Q: The target is a DUF2240 family protein from Methanolacinia.

Target sequence: MTLQMTIAAPFRNMGRNRLKKSEIVFYLAIDRHWMNREQAEKVISMADAEGLIRKEGDYFSIPEEFSKIDIPLGYKPSSEIFEKKDPVESLAAAIAEKNGIEINAVISEMNALMEDEFDGNLLPEAAIVILAREYGVGFEEYLDELKKSIGKID

Starting minibinder: NELEKFAKLFETAAKSGSIADLLRIFYYYLKRHSKGDDDDDKEVQKILNELFLAYLDLLEEEAQ

Predicted structure:
């Protein structure tokens, strides 16, 4: 939610559905001072990974429906937008995208694996990695976050 | 030690085989040796989690 508001703001402000990376970074980091340059580039990367924007050569485009979201007066993104990357959900989304299925279908398969074969004793983190291998989806970029998520259970 | 032998076999097969099948086999073994109460379920979960973490560590080493 806040990520969508954050990435939509420069497109709304400039009245365009296509912006260069530099234009987005300038708005977020220099015009609004919401974040530093590195954080602005991370916002762009996260929004692209979630399908909120699409890279088209030197431009990023935003679907019109995502840019229409209400942005409250005085909106300012919280640091929360940088912390909300759930590795299980992120990997499930990657599986769904590469295989042309809905993320809810992937989550259902994950839950079925956990319940049917492990009686609920397998963590979602392990189940989603099993599915990623079955679907031929790489998960190396999620390893650190997966390990952090598992470590909280001890 | 049977658990240590399975852990070593698990590490070897994780590089060449299906982690899903190894976790299924190891879970079956653990359940046969447990009482099936809530405390045993938590211990089974902990062991499975530790085995999965070892698998992720092996993958990180292999990716290098």
């Amino acid at each position: 939610m806040t990520l969508q508001m954050t990435i939509a703001a420069p497109f709304r402000n400039m009245g365009r559905n296509r912006l260069k990376k530099s234009e987005i970074v300038f708005y977020l980091a220099i015009d609004r001072h919401w974040m530093n340059r590195e954080q602005a580039e991370k916002v762009i990367s996260m929004a692209d990974a979630e399908g909120l924007i699409r890279k088209e050569g030197d431009y990023f485009s935003i679907p019109e429906e995502f840019s229409k979201i209400d942005i409250p007066l005085g909106y300012k993104p919280s640091s929360e937008i940088f912390e909300k990357k759930d590795p299980v959900e992120s990997l499930a989304a990657a599986i769904a995208e590469k295989n042309g299925i809905e993320i809810n279908a992937v989550i259902s398969e994950m839950n079925a694996l956990m319940e049917d074969e492990f009686d609920g004793n397998l963590l979602p983190e392990a189940a989603i990695v099993i599915l990623a291998r079955e679907y031929g989806v790489g998960f190396e970029e999620y390893l650190d976050e997966l390990k952090k998520s598992i470590g909280k259970i001890d | 030690n049977e658990l240590e032998k399975f852990a070593k076999l698990f590490e070897t097969a994780a590089k060449s085989g299906s982690i899903a099948d190894l976790l299924r086999i190891f879970y079956y073994y653990l359940k046969r040796h447990s009482k099936g109460d809530d405390d045993d379920d938590k211990e089974v979960q902990k062991i499975l989690n530790e085995l999965f973490l070892a698998y992720l560590d092996l993958l990180e080493e292999e990716a290098q």

A: Every structure and binding effect described here is computed rather than measured.

Q: Which way does binding move with the binder substitutions Asn49Lys and Leu59Met?

A: Upward, in the prediction, and this variant becomes the baseline. On helix 3, Lys49 keeps asparagine's contact with target Leu123, while its longer, charged side chain reaches target Ile150 and Asp154. Met59 rests against target Phe139, as leucine does. Either substitution could be responsible.

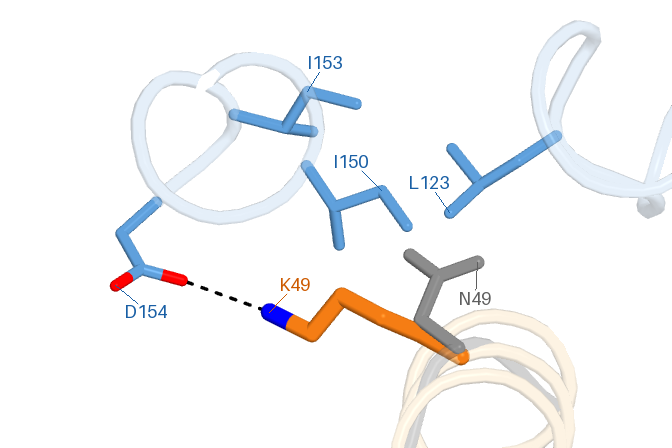
Asn49Lys, with the old side chain gray, the new one orange, and target Leu123, Ile150 and Asp154 blue. Only one of the repeated predictions is pictured each time, with dashes for its possible hydrogen bonds; the discussion ignores those that don't recur across predictions.

Q: True or false: Ala20Arg, Asp41Glu and Val44Phe weaken binding.

A: False; predicted binding improves, and all three are kept. On helix 2, Ala20 touches only target Ile130, whereas Arg20 adds target Leu113 and salt bridges to Glu117 and Glu134. That pairing may explain the gain, since binder positions 41 and 44 simply stay beside target Asn121.

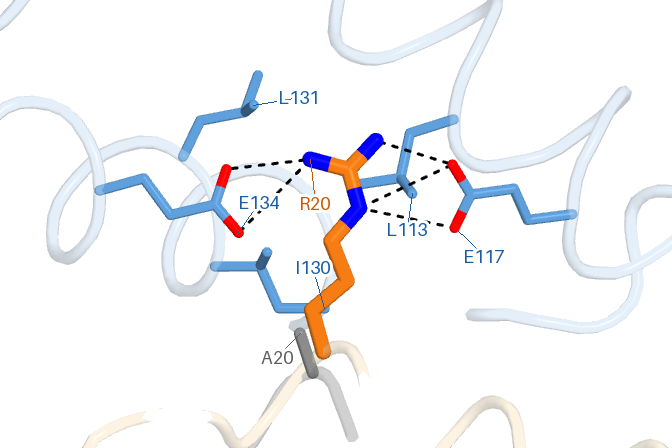
Ala20Arg with target Leu113, Glu117, Ile130 and Glu134.

Q: Any benefit from Gly17Val with Glu41Arg?

A: No predicted benefit or harm, so the baseline stands. Loop residue Val17 loses glycine's glancing contact with target Arg133. Arg41 hydrogen-bonds to target Asn121, which glutamate only grazes, and to the Asp119 backbone. Binder Ala14 loses its backbone bond to target Arg133, perhaps offsetting this.

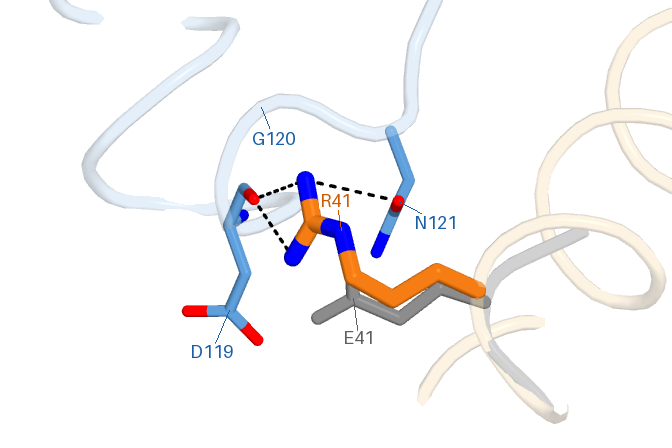
Glu41Arg with target Asp119, Gly120 and Asn121.

Q: Would Lys15Asn, Ile19Leu and Phe44Leu give a firmer hold?

A: No, the modelled hold is about the same, and none is kept. Leu19 lies against target Ile130 and Arg133, where isoleucine merely brushes Ile130. However, Asn15 loses a faint contact with target Arg133, and Leu44 leaves target Asn121.

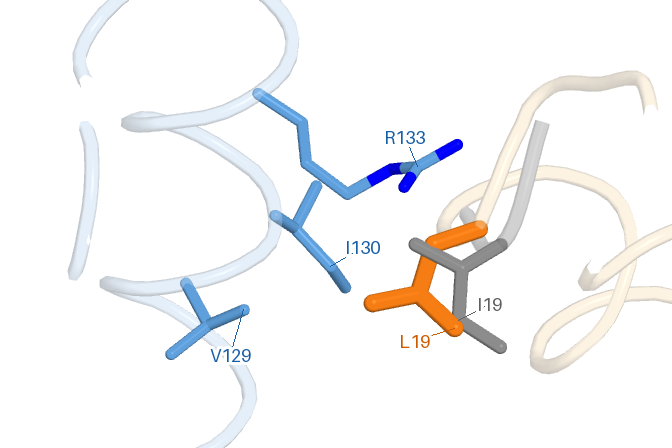
Ile19Leu with target Val129, Ile130 and Arg133.

Q: Where does binding go with Lys31Tyr, Lys49Glu and Tyr55Val?

A: Sharply downward in the prediction, with no reliable placement of the binder. In the baseline, Lys31 pairs with target Asp119, Lys49 touches target Leu123 and Ile150, and Tyr55 meets target Arg133 and Phe139. Disturbing all three sites may be too much, but no single culprit emerges.

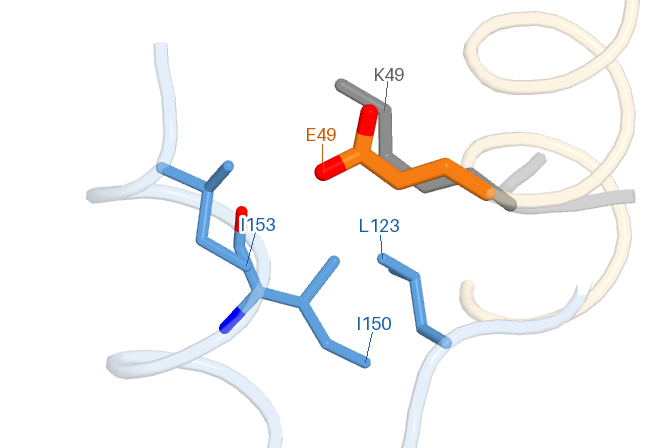
Lys49Glu with target Leu123, Ile150 and Ile153.

Q: True or false: with Phe52Tyr and Tyr55Phe, the binder falls behind the baseline.

A: False; it is predicted to bind better, and both carry forward. Phe52 contacts target Glu125, Ala126, Val129 and Ile150; Tyr52 lies against target Asn121, Leu122, Leu123 and Ala126, hydrogen-bonding to the Asn121 backbone. Phe55 trades target Arg133 and Phe139 for Ala126 and Ile130. Along helix 3, a hydroxyl seems to suit exposed target backbone, and a plain ring the nonpolar patch.

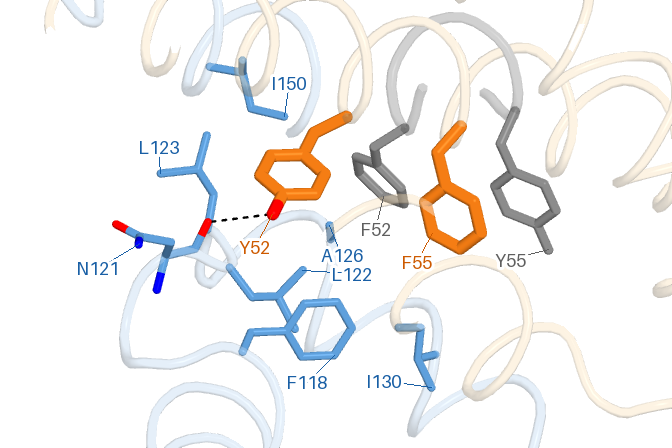
Phe52Tyr and Tyr55Phe with target Asn121, Leu122, Ala126 and Ile130.

Q: Is anything gained from Tyr28Asn and Glu62His?

A: Computed binding neither gains nor suffers, so the baseline stays. Asn28 gives up tyrosine's hydrogen bond and packing with target Asp119, and His62 loses a salt bridge to target Arg133. Binder Tyr27 settles against target Asp119, possibly compensating.

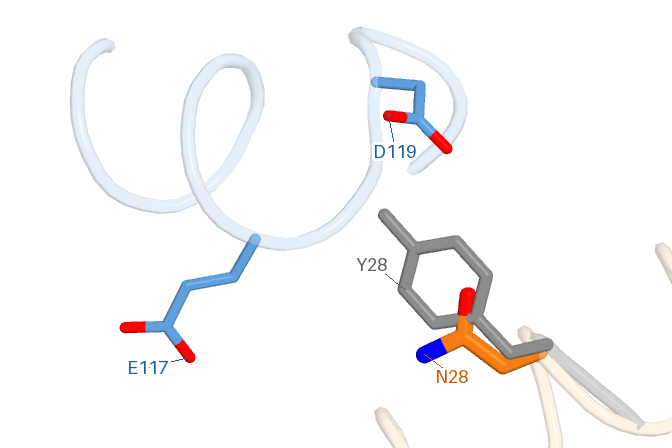
Tyr28Asn with target Glu117 and Asp119.

Q: Would the binder grip more firmly with Tyr28Trp and His33Arg?

A: Yes, the predicted grip is firmer, and both join the baseline. On helix 2, Trp28 still covers target Asp119, but its hydrogen bond moves from that residue to the target's Glu117 backbone. Neither histidine nor arginine at binder position 33 makes lasting contact, so tryptophan is the likelier contributor, though it is not tested alone.

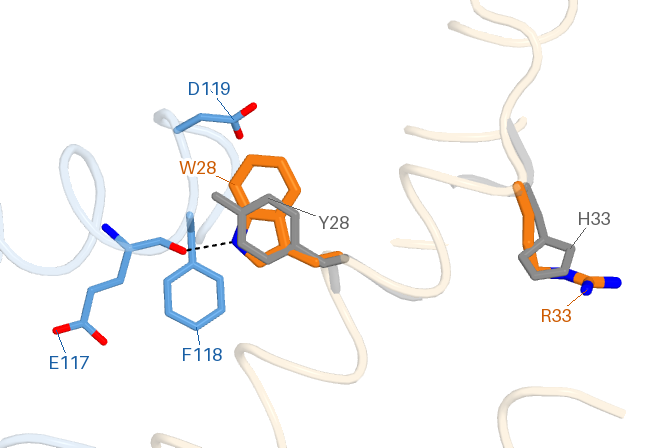
Tyr28Trp and His33Arg with target Glu117, Phe118 and Asp119.

Q: In which direction do Ile19Pro and Glu41Arg shift binding?

A: Downward, as modelled. Pro19 touches target Arg133 just as isoleucine does, and binder position 41 has no stable contact either way. Binder Leu56 loses target Ile150, but the local contacts explain little.

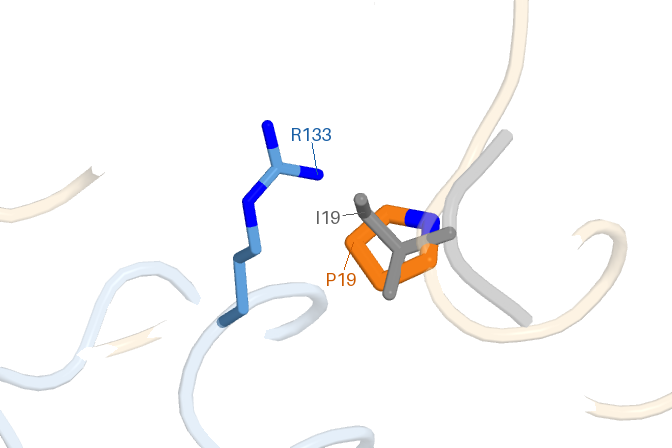
Ile19Pro with target Arg133.

Q: True or false: Gly17Glu and Tyr52Ala reduce binding.

A: True, and the predicted drop is large. Ala52 retains only target Leu123, losing tyrosine's backbone hydrogen bond and broad packing, while Glu17 loses glycine's light touch on target Arg133. Removing the ring plausibly leaves a gap in the interface.

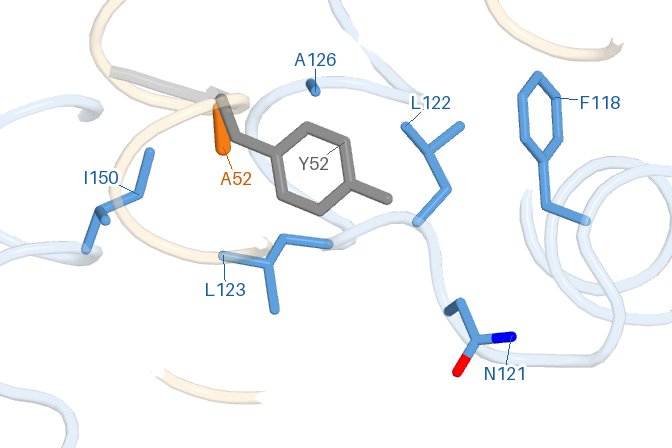
Tyr52Ala with target Asn121, Leu122, Leu123 and Ala126.

Q: Do Phe10Leu, Asp21Glu and Trp28Phe bring any benefit?

A: None; they are a major predicted liability. Phe28 still meets target Asp119 but lacks tryptophan's ring NH for bonding to the Glu117 backbone. Binder Arg24 loses its salt bridge to target Glu117, and binder Tyr27 lets go of target Asp119. Binder positions 10 and 21 remain off the interface, though they might affect folding.

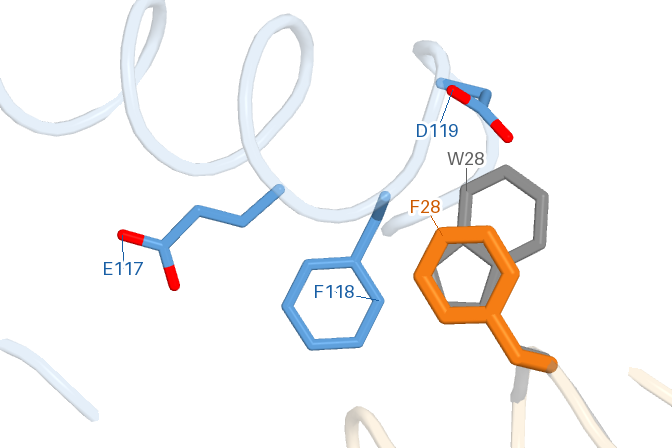
Trp28Phe with target Glu117, Phe118 and Asp119.

Q: Would Ile19Pro, Leu22Ala and Ser34Ala tighten the hold?

A: No, the computed hold is looser. Pro19 keeps the contact with target Arg133, and binder positions 22 and 34 have no lasting contact before or after. Binder Ala14 and Tyr27 lose hydrogen bonds to target Arg133 and Asp119 respectively, suggesting a shift in the binder's shape.

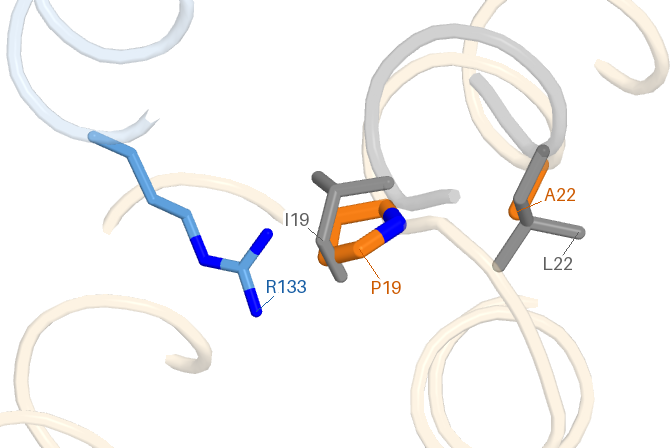
Ile19Pro and Leu22Ala with target Arg133.

Q: How does binding move with Ile19Pro and Asp40Ser?

A: Steeply downward, by prediction. Pro19 again retains target Arg133 and binder position 40 stays off the interface, yet binder Tyr27 loses target Asp119. Every Pro19 variant fares worse, so proline's rigid backbone may disturb helix 2. The contacts don't account for the size of this drop.

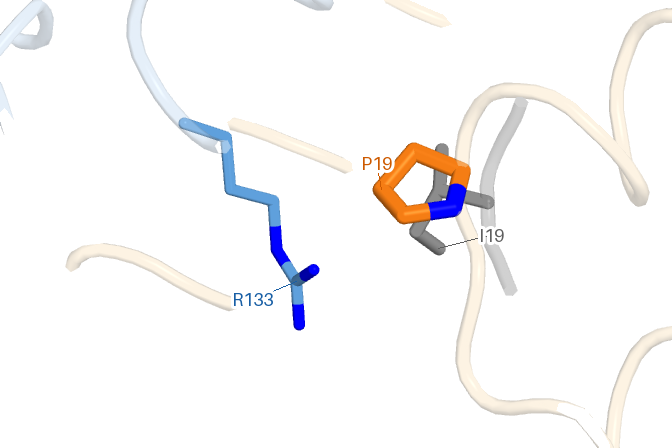
Ile19Pro with target Arg133.

Q: True or false: Arg20Lys and Lys31Gln leave binding weaker.

A: True; predicted binding is much weaker. Lys20 pairs with target Glu117 but not Glu134, whereas arginine's broader charged group spans both. Gln31 reduces a salt bridge with target Asp119 to a passing touch. Binder Trp28 also loses its contacts with target Glu117 and Asp119.

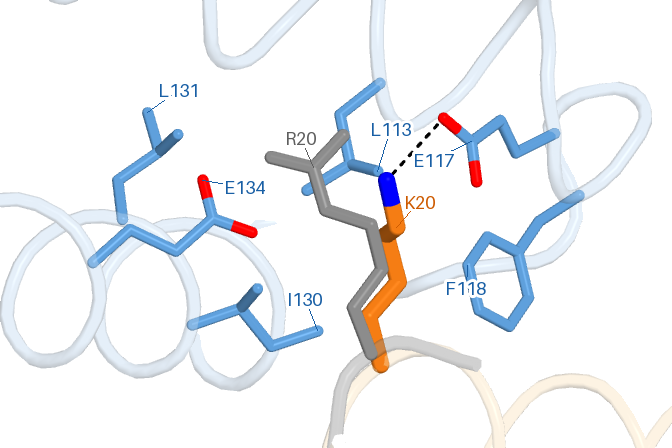
Arg20Lys with target Leu113, Glu117, Ile130 and Glu134.

Q: Any advantage in Phe44Tyr, Leu53Lys and Glu60Lys?

A: None; the modelled cost is large. Tyr44 loses a marginal contact with target Asn121. Lys53 keeps leucine's neighbours, target Lys147 and Ile150, and Lys60 swaps glutamate's salt bridge with target Lys147 for one with Asp144. Added positive charge around target Lys147 is a plausible cause.

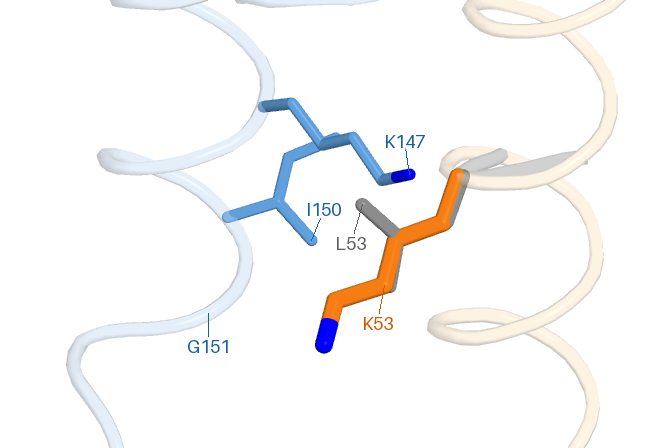
Leu53Lys with target Lys147, Ile150 and Gly151.

Q: With Leu23Arg and Asp57Tyr, would the binder hold on more firmly?

A: No, far less firmly in the prediction, which yields no trustworthy bound arrangement. In the baseline, Leu23 sits against target Phe118 and Asp57 pairs with target Lys147. Burying a charge and removing a salt bridge could each hurt.

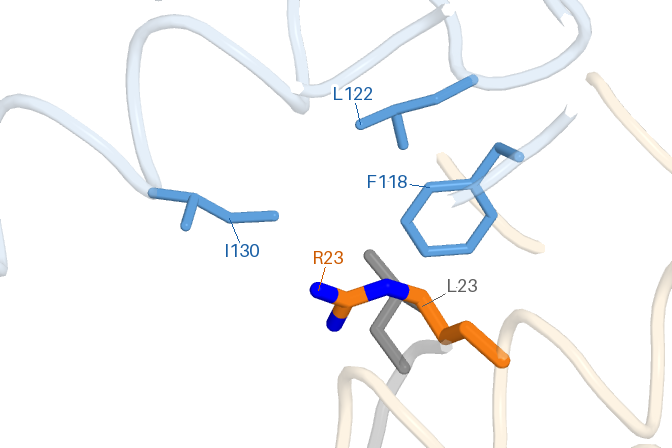
Leu23Arg with target Phe118, Leu122 and Ile130.

Q: Which way do Gly17Val and Trp28Phe take binding?

A: Downward, as computed. Val17 loses glycine's slight contact with target Arg133. Phe28 again forfeits the bond to the target's Glu117 backbone, while binder Arg24 loses its salt bridge and binder Tyr27 a hydrogen bond. Gly17Val also appears in a neutral variant, so suspicion leans toward Phe28.

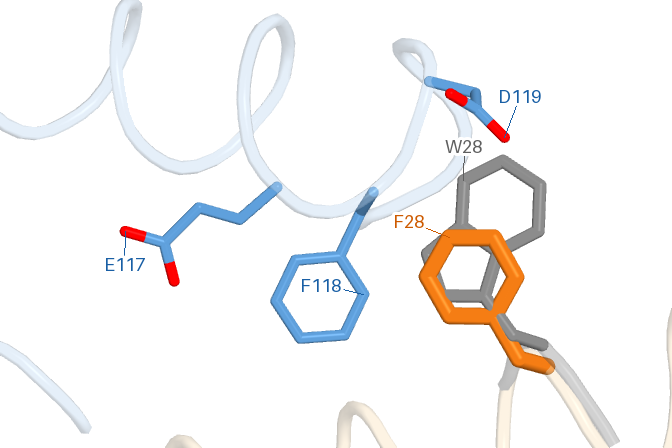
Trp28Phe with target Glu117, Phe118 and Asp119.

Q: Which design comes out best?

A: The one carrying Ala20Arg, Tyr28Trp, His33Arg, Asp41Glu, Val44Phe, Asn49Lys, Phe52Tyr, Tyr55Phe and Leu59Met, which is predicted to bind far better than the start.

Final sequence: NELEKFAKLFETAAKSGSIRDLLRIFYWYLKRRSKGDDDDEKEFQKILKELYLAFLDLMEEEAQ

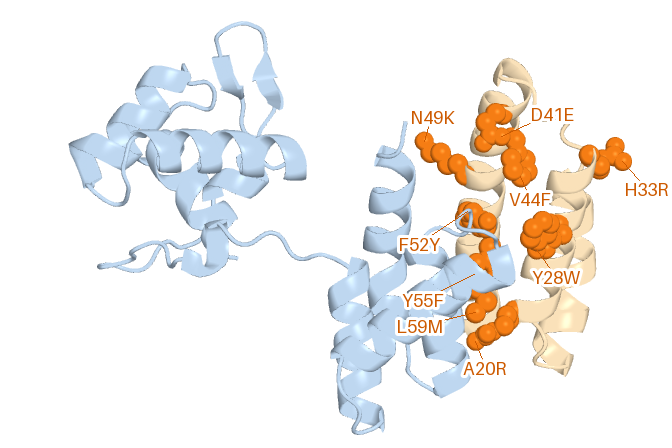
The final complex, with the target pale blue, the binder pale orange and substituted side chains as orange spheres.

Q: What does this target want from a binder?

A: On helix 2, the predictions favor positive charges and hydrogen-bond donors facing the target's acidic Glu117, Asp119 and Glu134: arginine at 20 and 24, tyrosine at 27, tryptophan at 28 and lysine at 31. Nonpolar Leu23 covers target Phe118.

On helix 3, they favor Tyr52 against the target's Asn121 backbone, a long side chain at 49, and hydrophobic residues at 53, 55, 56 and 59 over target Ala126, Val129, Ile130, Phe139 and Ile150. Binder Asp57 and Glu60 pair with target Lys147.

They disfavor variants with proline at binder position 19, lysine at 20, phenylalanine at 28, alanine at 52, or positive charge at 23, 53 or 60. Because the substitutions come in groups, each individual preference remains an inference.